# A nanobody against fatty acid-binding protein 12

This site on fatty acid-binding protein 12, from Thoracicalcarea, is a largely nonpolar patch of helix and loops, with few polar side chains to position a partner. A binder has to cover tryptophan, proline and methionine without stranding its own polar groups against them. All structures and effects on binding described here came from computation, not experiment.

Target sequence: MTIPGVYRHESSENLDAFFSAVGVPWVPRKIMCNSHPCVEVTDEGEDSFRIKTVTMLKTLDRKFKLGEKFEDSLMSGDKTENVIRREGDSLIQEQDSVKGKIVITRAFTEAGMDMTLEHKDSGVKATRHFRRRTTA

Starting nanobody: QVQLQESGGGLVQPGGSLRLSCAASGSTISNYFMGWYRQDPGKGRELVALINPRGNTGYAGSVKGRFTISRDNAKNTVYLEMSSLKPEDTAVYYCNAVLFKNMYKYKEFWGQGTQVTVSS

Modelled complex:
């Protein structure tokens, strides 16, 4: 019950430094750091989830099965290889691309979701904090 | 090929209000991300407000609740309504237009700026 839900962004720490380390140019970086995305997580059954992220720039929508590699793309168009695993009430995503290895940890609670982003090549980490929305 | 012209800057007392305008020419801006940035002398530019093609907005924390960005695509113009102005808001304000292909490939255009001075 904890993982599925709708989550609204409230705050972030060190996000500019993270995007800079990944190579995001200055104007897009400022846009991303001042965006407050909405994240919808749906349990699709059979160890599958859907994560839909609505931002000012783009809606990102991905279905995946836990433990299975899947190909996706960065907003640059560069291809990524991904695997997502579940550890308790957390989803841990390992993403590989030409921009390096990024580990995204989404830790879910009844109050919200805390996202940690780590760019492994540089060691730069950022956090994003989301509040769970009550559906009407 | 987009040309941007800011107007509406000036001298205002603390607590006052101003409305900035950014008139675009050369191309329609309906598909552009529009933004206001500001810069103090000798410092880097900082984001103030953003509005995407669909009208969704974003604000820097320091101005949230006091400034409102809007767009009028029929007039090819973007606005910044500034209220409860503080001396810290003193800066040159720049209009920015961005047409994204993706995060790393985009066209951007800047206006020449308009001075806002809040007396201290």

Residues are numbered sequentially along each chain, not by an antibody scheme. Each design was built on, and compared with, the best one so far, called the reference. Replacements are always in the binder.

## 1. N52→V and N102→D

Swapped into the reference, N52→V in CDR2 and N102→D in CDR3 sharply impaired predicted binding. The asparagines had hydrogen-bonded to the backbone of target M56 and S76, respectively. The new side chains stayed against the same target residues but lost those bonds, perhaps because neither valine nor charged aspartate can act as a donor.

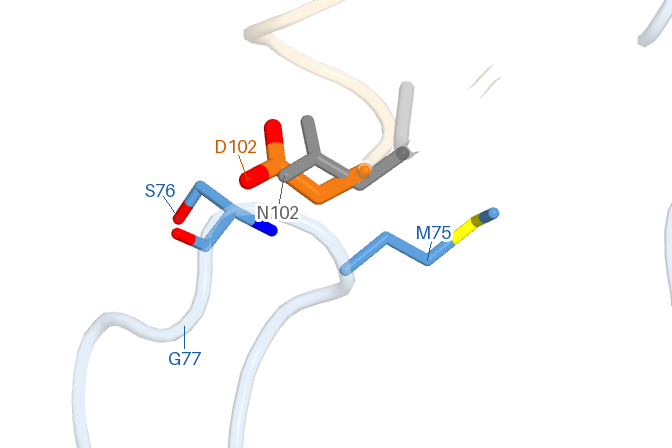
N102→D beside target M75, S76 and G77, with the old side chain gray, the new one orange and target residues blue. Only one of the repeated predictions is pictured each time, with dashes for its possible hydrogen bonds; only those that persist from model to model count as bonds in the text.

## 2. Y106→L and E108→F

The predicted effect of Y106→L with E108→F, both in CDR3, was strongly unfavorable. Y106 had rested on target P25 and P28, while E108 only grazed target V27. Although hydrophobic side chains might seem suited to that surface, the binder could no longer be placed reliably, leaving no new contacts to interpret.

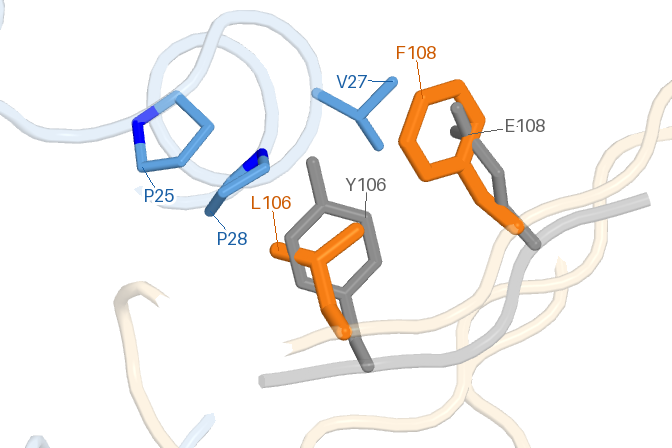
Y106→L and E108→F with target P25, V27 and P28.

## 3. T57→P and Y106→E

The affinity predicted for T57→P in CDR2 with Y106→E in CDR3 trailed the reference by far. T57 had only brushed target M56, and Y106 had covered the target prolines. Again no dependable complex emerged. Proline could have distorted CDR2, or glutamate could have brought charge too near a nonpolar surface.

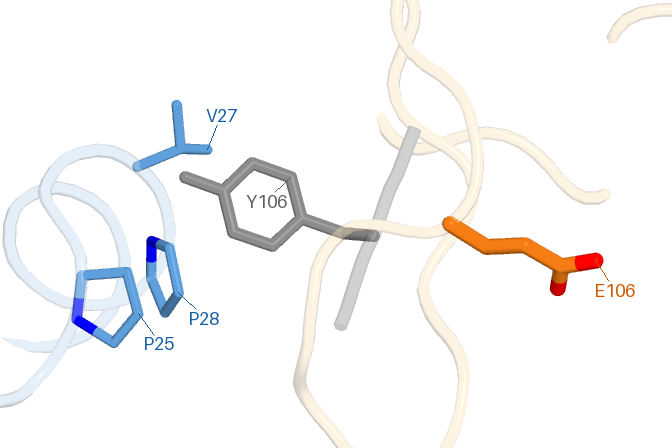
Y106→E with target P25, V27 and P28.

## 4. N52→D and F100→L

Carrying N52→D in CDR2 and F100→L in CDR3, the binder was about unchanged in predicted binding. Leucine kept the phenylalanine's contacts with target P28, I31 and L57, while D52 lost the bond to target M56. Gains elsewhere, including a bond from binder N102 to the target M75 backbone, may have offset this and some lost CDR3 packing. The reference was retained.

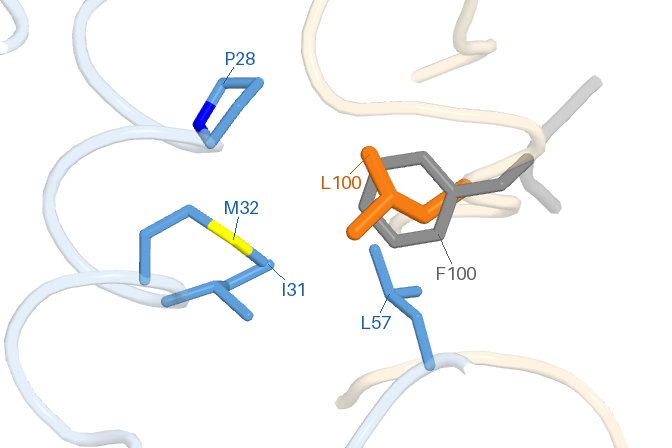
F100→L among target P28, I31, M32 and L57.

## 5. N56→M and G58→S

Introducing N56→M and G58→S into CDR2 boosted predicted binding. Both positions had been at the fringe of the interface. Now the binder's methionine lay against the target's own M56, as did binder S58 and N52, and the serine hydrogen-bonded to the backbone of target N34. Added nonpolar cover and a compact polar anchor plausibly both helped. This design became the reference.

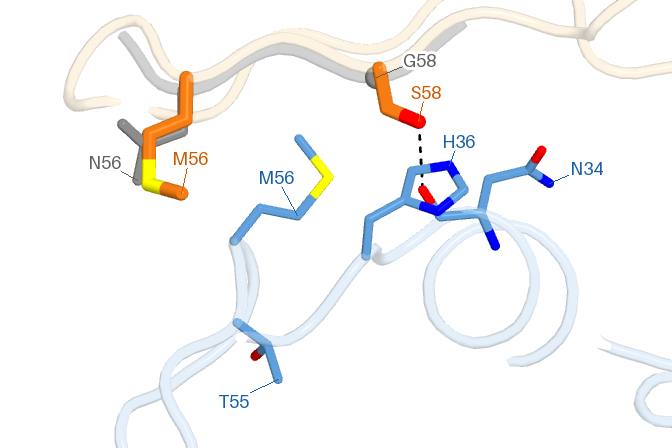
N56→M and G58→S near target N34, H36, T55 and M56.

## 6. L50→Q and N52→G

L50→Q with N52→G, both in CDR2, was computed to be highly unfavorable for binding. Glutamine kept the leucine's packing on target I31 and M56 and added a bond to the I31 backbone. Glycine, however, gave up the bond to target M56 and most contact with it. Binder S58 also left that methionine, and framework W110 left target W26, suggesting a wider loosening.

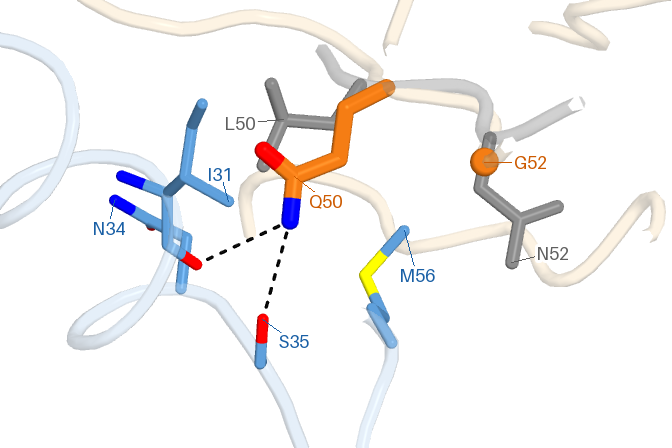
L50→Q and N52→G near target I31, N34, S35 and M56.

## 7. Y106→Q and E108→D

With Y106→Q and E108→D in CDR3, predicted affinity exceeded that of the reference. Glutamine kept contact with target P25 but not P28, and aspartate skimmed target V27 as glutamate had. Binder M103 took over from F100 against target I31. These contacts did not explain the gain, but showed that position 106 needed no ring. Both replacements were carried forward.

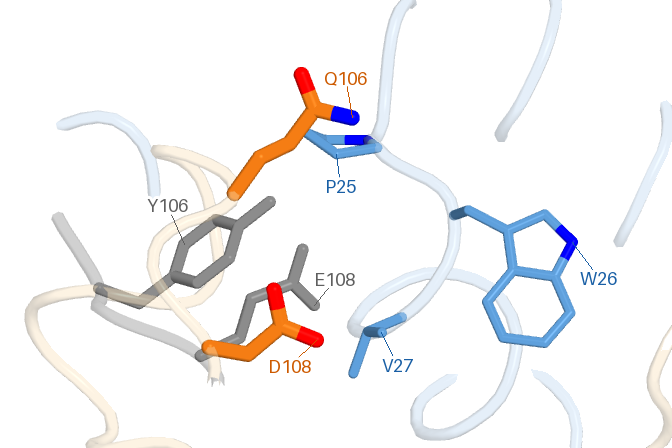
Y106→Q and E108→D near target P25, W26 and V27, with the old binder laid onto the new pose.

## 8. N52→P and F100→I

Bearing N52→P in CDR2 and F100→I in CDR3, the binder was greatly impaired in predicted binding. Proline lost the backbone bond to target M56, and binder M56 and S58 also stopped packing there. Isoleucine scarcely reached target L57, which phenylalanine had covered. Proline's rigidity and isoleucine's branching near the backbone may each have fitted poorly.

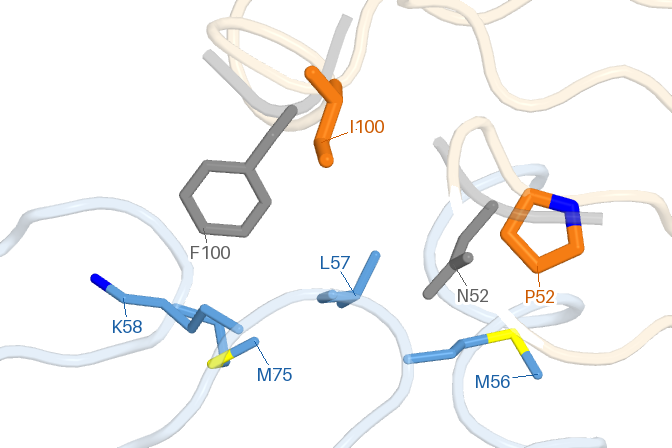
N52→P and F100→I near target M56, L57, K58 and M75.

## 9. F100→N and Y104→N

Placed in CDR3, F100→N and Y104→N weakened predicted binding. N100 only grazed target L57, where the ring had packed, and N104 kept target S76 but lost P25. Small amides probably covered this nonpolar surface less well than rings, despite new contacts elsewhere with target V27 and I31.

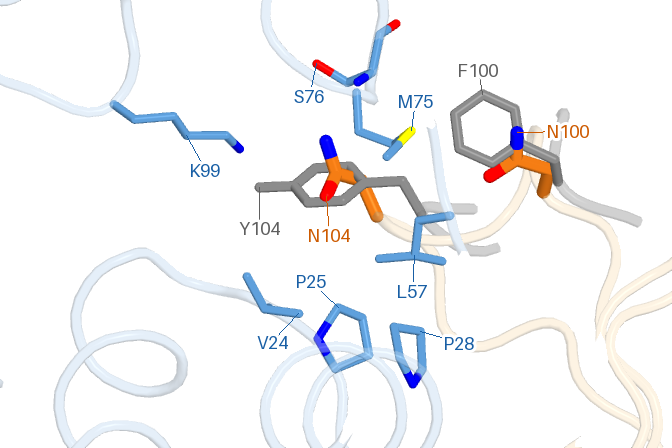
F100→N and Y104→N amid target V24, P25, P28, L57, M75, S76 and K99.

## 10. L50→I and R54→K

The computed effect of L50→I with R54→K, both in CDR2, was favorable for binding. Isoleucine sat against target I31 and M56 just as leucine had, and neither arginine nor lysine made lasting contact with the target. The contacts offered no clear reason for the improvement. This design became the reference.

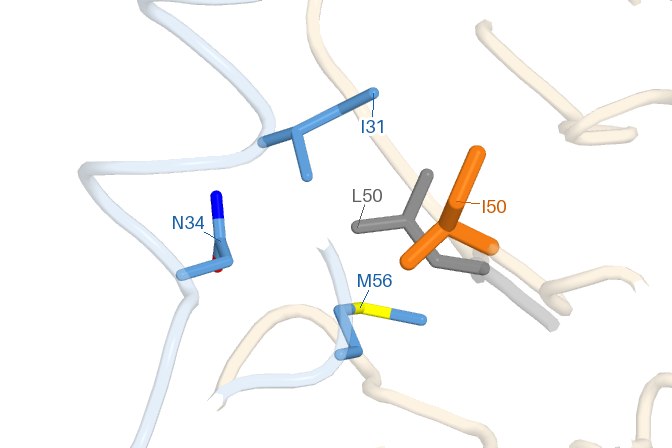
L50→I beside target I31, N34 and M56.

## 11. F33→Y and S58→N

Predicted affinity with F33→Y in CDR1 and S58→N in CDR2 fell far short of the reference. Tyrosine stayed on target L57 and added backbone bonds to target M56 and L57, while asparagine preserved the serine's contacts with target N34 and M56. Binder Y104, however, lost target P28 and M75. The larger side chains may have shifted the binder at the expense of CDR3 packing.

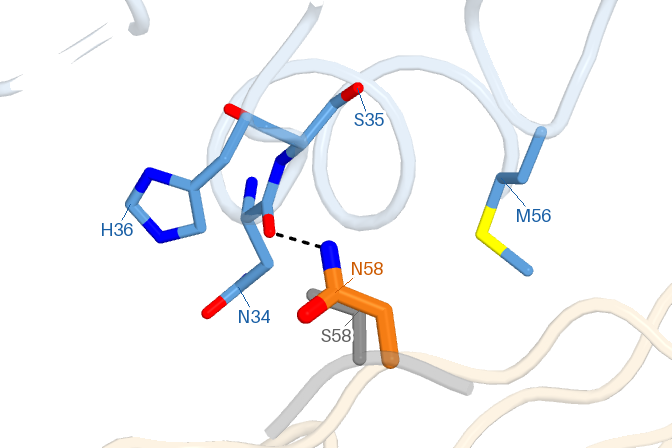
S58→N near target N34, S35, H36 and M56.

## 12. T57→V and Y104→R

With T57→V in CDR2 and Y104→R in CDR3, the binder was predicted to bind less well. Valine, like threonine, hardly met target M56. Tyrosine had spanned target P25, P28, M75 and S76, whereas arginine kept only S76. Leaving the prolines and methionine uncovered was the likelier cost.

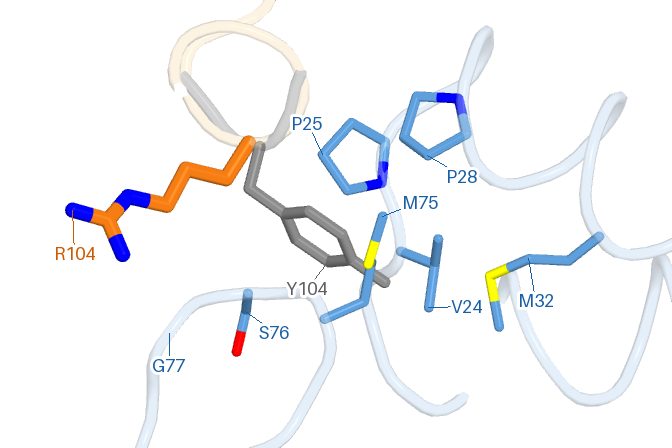
Y104→R with target V24, P25, P28, M32, M75, S76 and G77.

## 13. Y104→L and Q106→K

Swapping Y104→L and Q106→K into CDR3 reduced predicted binding. Leucine retained the tyrosine's contacts except that with target P28, and lysine met target P25 as glutamine had. Either leucine's shorter reach or lysine's charge beside a nonpolar residue could have been responsible.

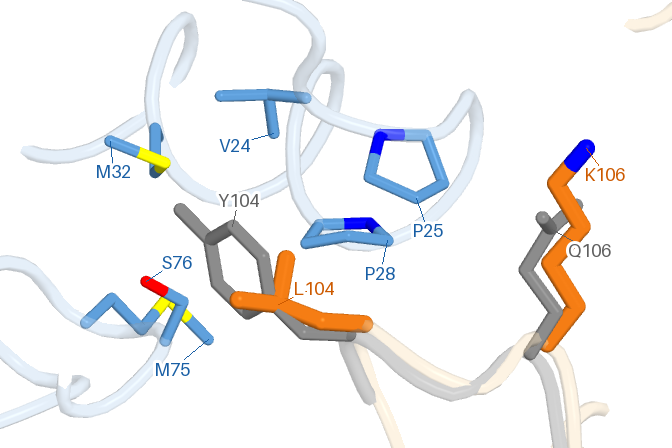
Y104→L and Q106→K with target V24, P25, P28, M32, M75 and S76.

## 14. S58→Y and Y59→H

S58→Y with Y59→H, both in CDR2, had a strongly unfavorable effect on predicted binding. Y58 kept the serine's bond to target N34 and its packing on target M56, and also leaned on N34. H59 lost the tyrosine's faint contact with that asparagine. Such small differences did not account for the drop, although crowding at position 58 was possible.

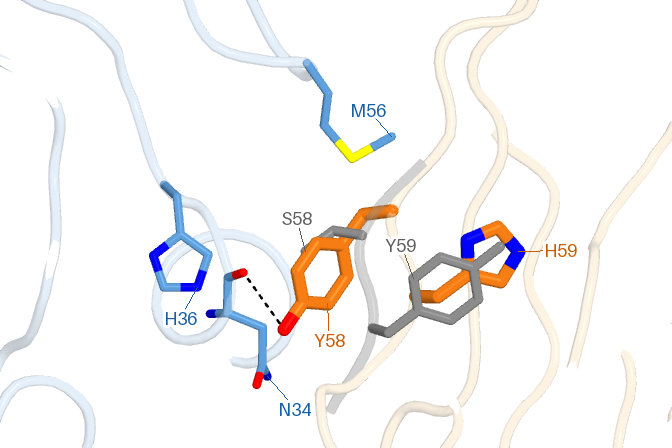
S58→Y and Y59→H near target N34, H36 and M56.

## 15. I50→L and Y104→F

The affinity modelled for I50→L in CDR2 with Y104→F in CDR3 roughly equalled that of the reference. Leucine matched isoleucine's contacts with target I31 and M56. Phenylalanine held target P28, M75 and S76 and traded P25 for M32, suggesting that the ring mattered more than the hydroxyl. Neither replacement was carried forward.

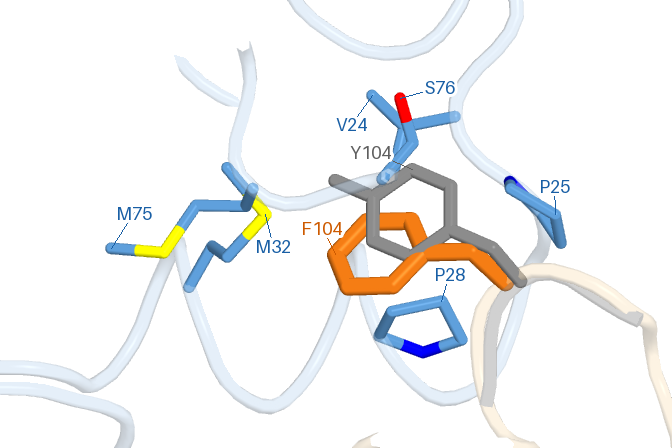
Y104→F among target V24, P25, P28, M32, M75 and S76.

## What this target wants from a binder

Design 10 was the best overall, with a confidently modelled interface and far stronger predicted binding than the start. It carried L50→I, R54→K, N56→M, G58→S, Y106→Q and E108→D.

Final nanobody: QVQLQESGGGLVQPGGSLRLSCAASGSTISNYFMGWYRQDPGKGRELVAIINPKGMTSYAGSVKGRFTISRDNAKNTVYLEMSSLKPEDTAVYYCNAVLFKNMYKQKDFWGQGTQVTVSS

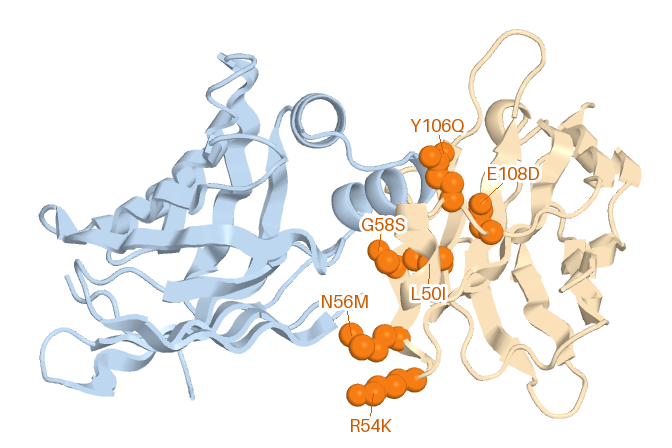
The final complex, with the target pale blue, the binder pale orange and side chains that differ from the start as orange spheres.

Replacements came in pairs, so preferences at single positions remain inferences. In CDR3, the predictions favored an aromatic ring at 104 over target P28, M75 and S76, and phenylalanine or possibly leucine at 100 against target L57, alongside binder M103. Neutral glutamine at 106, paired with aspartate at 108, suited the edge by target P25.

In CDR2, they favored surrounding target M56 with isoleucine or leucine at 50, methionine at 56, and small polar residues that bond to the target backbone: asparagine at 52 and serine at 58. The bond from 52 was not indispensable, since one design tolerated aspartate there. Binder F33 on target L57, framework L47 on target K30 and N34, and framework Y37, R45 and W110 around target W26 completed the interface.

The predictions disfavored designs with valine, glycine or proline at 52, residues larger than serine at 58, isoleucine or asparagine at 100, a nonaromatic residue at 104, or leucine or a charge at 106. They also gave no reason to pursue extra hydrogen bonds when nonpolar packing was lost in exchange.